Client: The target has a leucine on a loop between two strands, and several binder residues gather around it. What am I looking at?

Consultant: A bacterial HTH arsR-type domain-containing protein and a 67-residue minibinder. Every structure and binding effect here is a model's prediction, not an experimental finding.

Client: The target sequence is MPPRECIDSSLAVWPNDQPLRTEARVLDKRRYERRSKIIKALAHPSRLLIVDALAEGERCVCELQELVGSDISTVSKHLALMREAGLVADHKQGLKVFYRLQVPCILKFFGCIDAVERNLEAPGGRASDGRQAADSLEST

The starting binder is SDERFRELREELEMIVNLEELLKMSDEEALEALREEYDEMLGGKDPEKVERDAQMMLAVVRRIRAQQ

This is the structural model for those sequences.
């Protein structure tokens, strides 16, 4: 990833005053704040369910309310949080509002989460390949 | 309150196409809101449908007055 022009003192607020030393991958605090905001928007059972429901296609609020089982005010707040984070988008068709996943690839993340649970249940609790996980982190 | 109004406006925008709703008369908007809330409640609570529809009509009217 090429460095950005303004990647200097803004990184100084991480665990110490200095930027991380990898010049090719200067860590930008704002990137991690954005990632955190997105992950926080997923961090609720109802919002995870909404993501799975939208994987099957666009849905209106009434369909999502039925699946979630919460009142409309609560479902609307979930959708507003997810839209604010960029996880869902809406479009209007007549009077109705339909929601869709903005980034369907997030579903692969759920696969990773499920894999963590399986590893904890396996005898010994070993990850299948720790070297593989390190390679994935470094291969960008 | 102004905070409550903003919360209800946001809720309304998440549920219905507000631009279309604002073009309607009060009577047309109320009927449209009744239909949407009735669908969301599965036809099971007509008193709540009426309360929610009337509440949101008041939000629509306030938005019009601010324009």

How do they meet?

Consultant: That leucine is target L95, touched by binder V16, N17, L21 and E36. Binder M14 rests against target S76, L79, A80, R83 and Y99, while binder I15 and M40 meet target I72.

Client: The first round is D52K, in binder helix 4, where the aspartate has no steady target contact.

Consultant: It is predicted to bind more tightly and becomes the incumbent, the design to beat. The lysine makes no steady contact either, so contacts don't explain the gain.

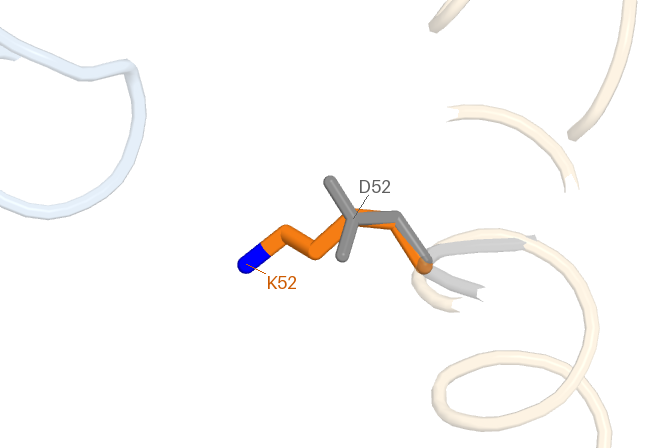
Binder D52K, with no target residue near enough to draw; close-ups show old side chains in gray, new ones in orange and target residues in blue. The close-ups each come from a single predicted structure, whose polar contacts are dashed; some don't hold up in repeat predictions, and the text doesn't count them.

Client: What about N17E/E36W? Binder N17 touches target K92 and L95 and hydrogen-bonds to the G94 and L95 backbone. Binder E36 touches L95 and forms a salt bridge with target K96.

Consultant: Predicted binding is far weaker, with no reliable placement of the binder. Each change removes a polar partner of the target loop, so either could be responsible.

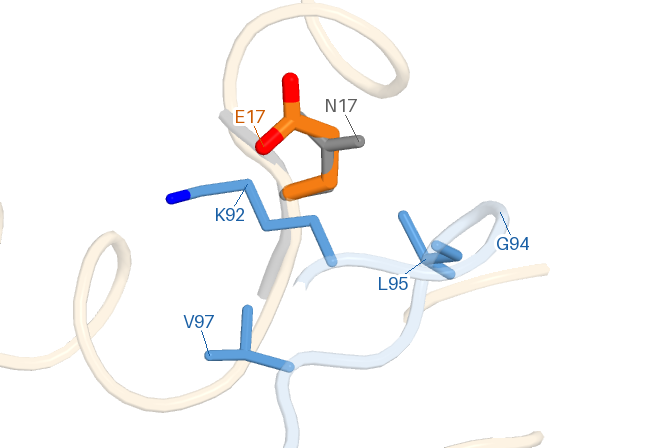
Binder N17E beside target K92, G94, L95 and V97.

Client: And E11K/L21E/E39V? Binder E11 lies against target S73, L21 against L95, and E39 against C62, with a salt bridge to K96.

Consultant: This is predicted to bind much more weakly, and its position is uncertain. Putting a charge beside greasy L95 may hurt, as may losing the salt bridge.

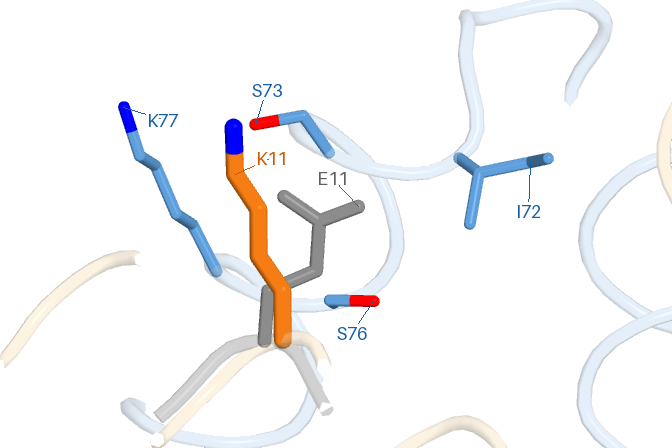
Binder E11K, laid onto the earlier pose, near target I72, S73, S76 and K77.

Client: Next is E13K/I15F/N17D. Binder E13 grazes target V97, I15 touches V61 and I72, and N17 holds the loop.

Consultant: The prediction is weaker binding. F15 keeps its neighbors and adds a backbone hydrogen bond with target V97, but D17 loses the bond to G94. That loss may matter, since aspartate lacks asparagine's side-chain donor.

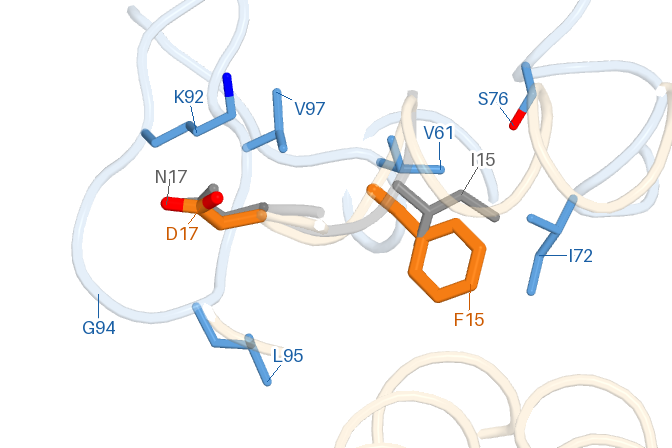
Binder I15F/N17D with target V61, I72, K92, G94, L95 and V97.

Client: M14F/E20R/L41T? Binder M14 fills the patch around target L79 and Y99, E20 skims G94 and L95, and L41 touches I72.

Consultant: It is expected to bind far more weakly, with no convincing arrangement. A rigid ring may not fit where flexible methionine does, though the other changes could contribute.

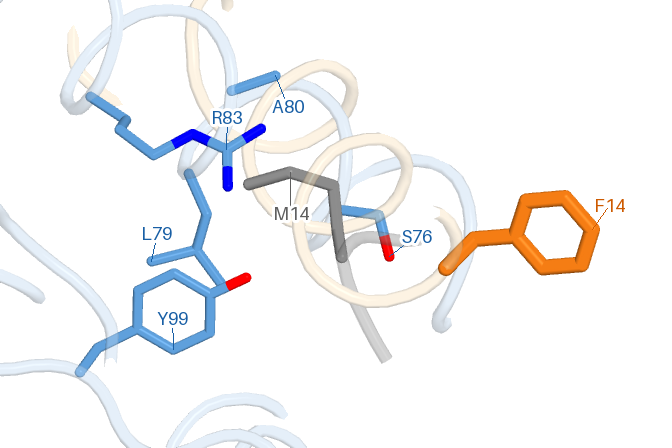
Binder M14F, laid onto the earlier pose, among target S76, L79, A80, R83 and Y99.

Client: What does N17G do alone, taking away the side chain that meets target K92, G94 and L95?

Consultant: The binder is predicted to bind more weakly. Glycine keeps the backbone bond with L95 but loses the packing and the G94 bond. With nothing else changed, this suggests that asparagine's side chain helps secure the loop.

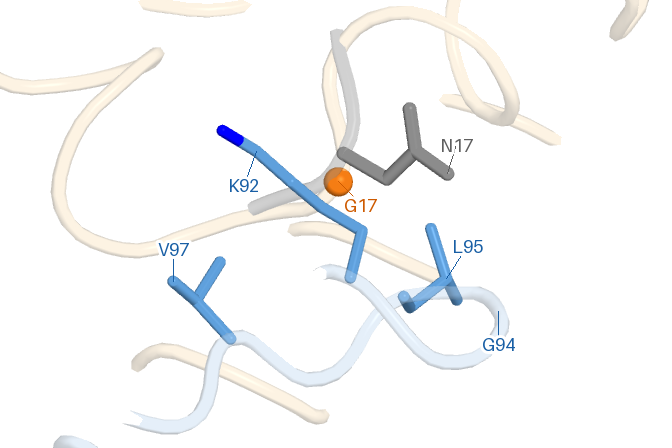
Binder N17G beside target K92, G94, L95 and V97.

Client: Then I15H/E20D/E39Y. Binder I15 touches target V61 and I72, E20 brushes the loop, and E39 meets C62 and K96.

Consultant: Modelled binding is much weaker, and no dependable complex emerges. Polar histidine may suit that hydrophobic patch poorly, but the salt bridge to K96 also becomes impossible.

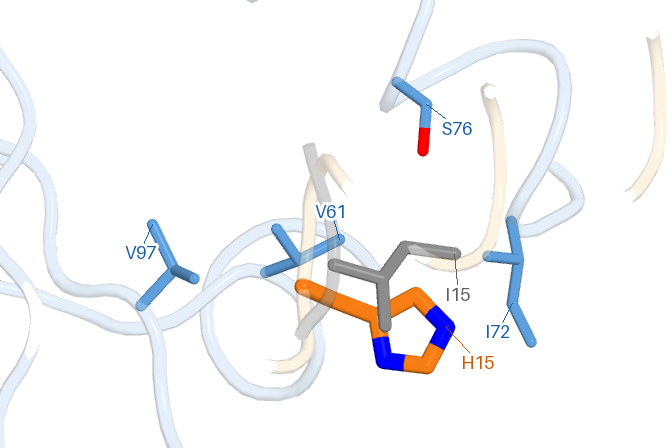
Binder I15H near target V61, I72, S76 and V97.

Client: How about V16I/M40F/L41R? Binder V16 sits on target L95, M40 on V61, C62 and I72, and L41 on I72.

Consultant: Tighter binding is predicted, so all three join D52K in the incumbent. I16 stays on L95, F40 moves to target Q65, and R41 only grazes C62 and E66. Binder I15 gains target S76, while E39 leaves C62 and K96. Helix 3 seems to settle differently, but no single change can take the credit.

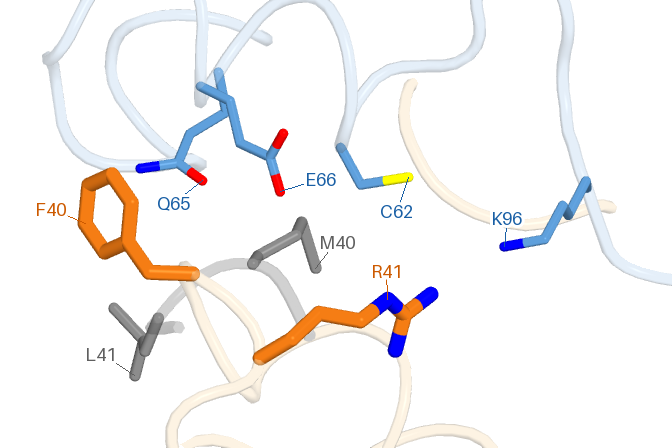
Binder M40F/L41R, with the old binder laid onto the new pose, near target C62, Q65, E66 and K96.

Client: N17Q/E20Q/Y37L? Binder N17 bonds to the target loop, E20 hardly reaches it, and Y37 rests on target I72.

Consultant: This variant is predicted to bind far more weakly. Q20 now touches L95, but Q17 misses the G94 bond, L37 nearly leaves I72, and binder E11 loses its hydrogen bond to target S73. The losses probably add up.

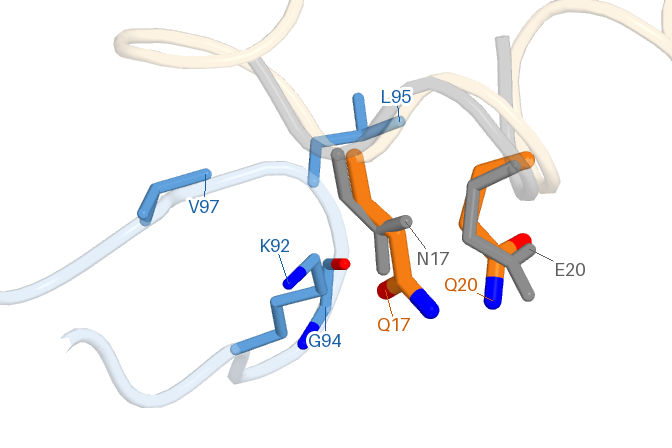
Binder N17Q/E20Q beside target K92, G94, L95 and V97.

Client: And I16E/A32M? Binder I16 packs against target L95, which A32 only brushes.

Consultant: Predicted binding weakens sharply, leaving no trustworthy pose. A likely cause is the charge replacing a hydrophobic contact with L95, though it isn't tested alone.

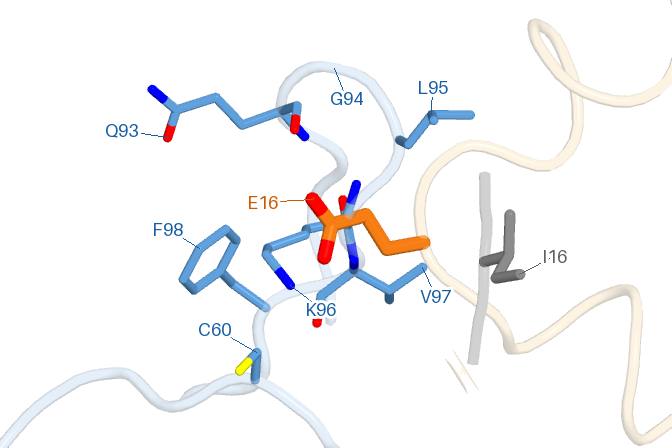
Binder I16E, laid onto the earlier pose, near target G94, L95, K96 and V97.

Client: What about E39D? In the incumbent, binder E39 touches target Q65, D71 and I72 and hydrogen-bonds to the I72 backbone.

Consultant: It is predicted to bind about as tightly, so the incumbent stays. The shorter aspartate touches only D71, suggesting that glutamate's other contacts add little.

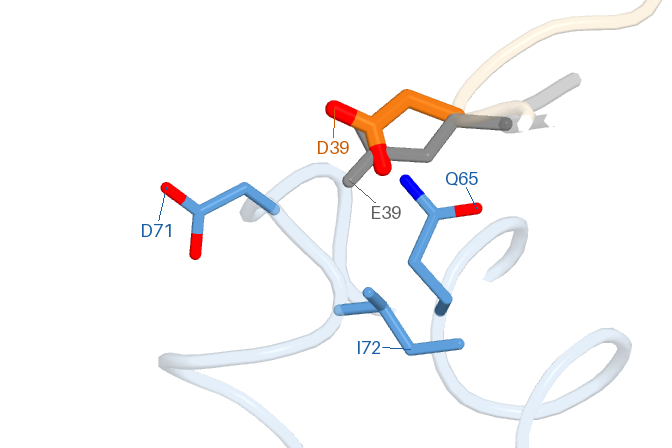
Binder E39D with target Q65, D71 and I72.

Client: Now I16F/A32M/R41I. Binder I16 lies on target L95, A32 skims it, and R41 skims C62 and E66.

Consultant: Weaker binding is expected. F16 only grazes L95 and V97, M32 adds no firm contact, and I41 has no steady partner. Binder E36 also loses its salt bridge to target K96. Perhaps a ring fits this spot less snugly than isoleucine.

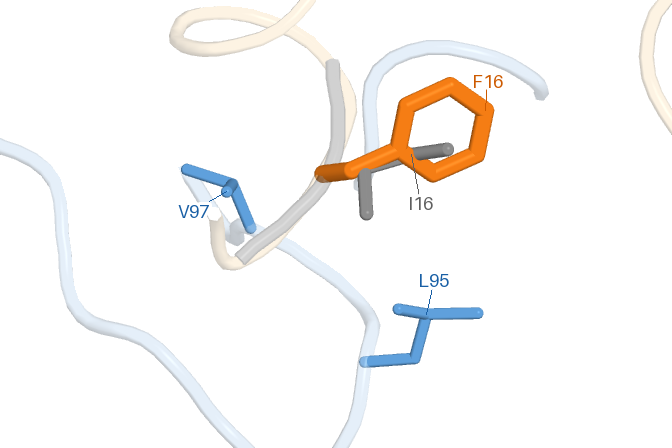
Binder I16F near target L95 and V97.

Client: N17Q/A32V/R41Y? Binder N17 bonds to target G94 and L95, while A32 and R41 make only glancing contacts.

Consultant: It is predicted to bind more weakly. V32 now packs against L95 and Y41 brushes target I72, but Q17 again lacks the G94 bond. Its extra methylene probably misplaces the amide.

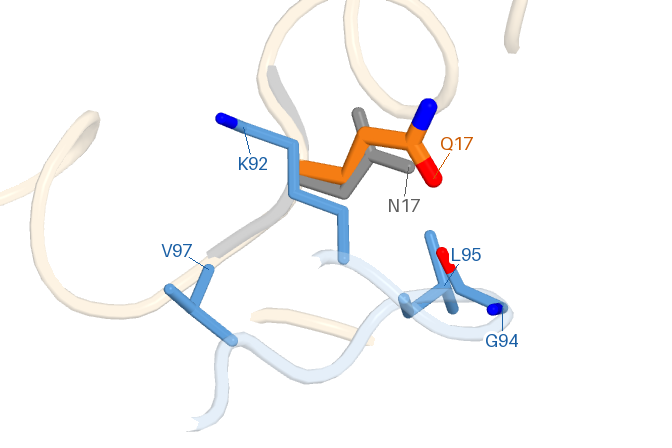
Binder N17Q beside target K92, G94, L95 and V97.

Client: And L21E/E39N? Binder L21 now only grazes target L95, and E39 meets Q65, D71 and I72.

Consultant: The model has it binding far more weakly, without a settled position. Since shortening residue 39 to aspartate is tolerated, I suspect L21E, which may disturb the binder's own packing. That remains an inference.

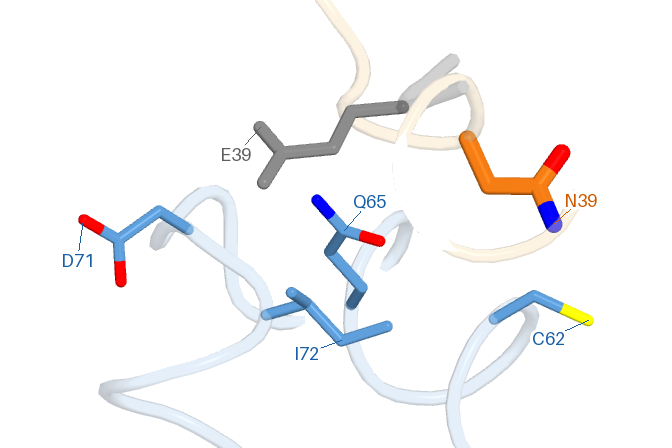
Binder E39N near target C62, Q65, D71 and I72.

Client: What about E20R/F40M? Binder E20 skims target G94 and L95, and F40 touches Q65.

Consultant: Predicted binding is essentially unchanged, and neither change is kept. R20 packs against G94 and L95, M40 returns to target V61, C62 and I72, and binder E39 regains its salt bridge to K96. Added contacts need not bring a net gain.

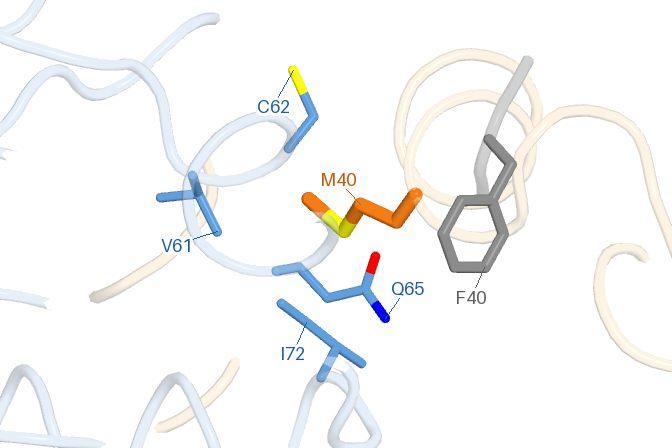
Binder F40M, with the old binder laid onto the new pose, near target V61, C62, Q65 and I72.

Client: E10Q/E39H? Binder E10 has no steady target contact, and E39 lies by target Q65, D71 and I72.

Consultant: The pair is predicted to bind more tightly, and both are kept. Q10 touches target A80, H39 touches C62, and binder E13 gains a salt bridge to target R83. Removing an acid near target D71 might help, but the two effects can't be separated.

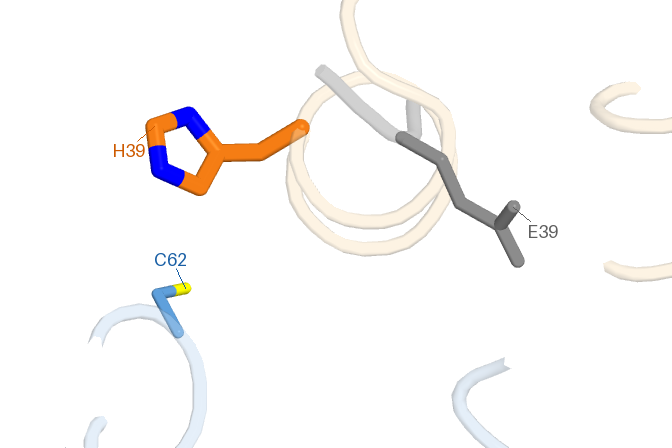
Binder E39H, with the old binder laid onto the new pose, beside target C62.

Client: Which design is best overall?

Consultant: That one, E10Q/V16I/E39H/M40F/L41R/D52K. It is predicted to bind far more tightly than the start, with a confidently modelled interface. In that model, binder F40 covers target V61, C62 and I72, and binder K52 hydrogen-bonds to target S73.

Its sequence is SDERFRELRQELEMIINLEELLKMSDEEALEALREEYDHFRGGKDPEKVERKAQMMLAVVRRIRAQQ

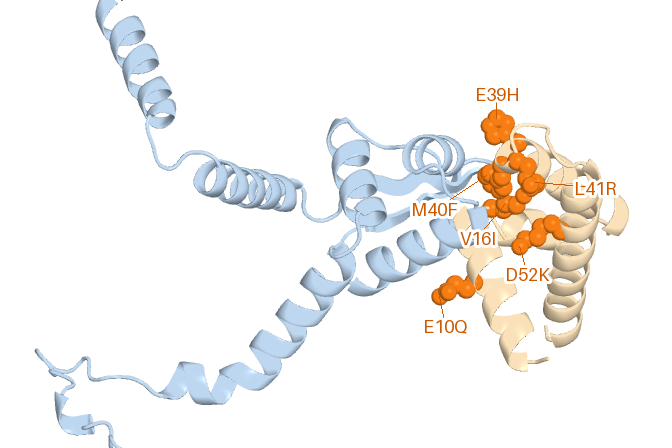
The final complex, with the target pale blue, the binder pale orange and side chains that differ from the start as orange spheres.

Client: So what does this target want?

Consultant: The predictions favor asparagine at binder 17, bonding to the target's G94 and L95 backbone, with aliphatic residues at 16 and 21 around L95. They favor keeping M14 against target L79 and Y99, and hydrophobic or aromatic residues at binder 15, 37 and 40 over the V61 and I72 patch. At the edges, binder E11 and K52 reach target S73, and E13 pairs with R83. Position 39 accepts glutamate, aspartate or histidine.

They argue against replacing N17, placing acids at 16 or 21, and putting a ring at 14 or 16. Of those warnings, only the first is backed by a change made alone.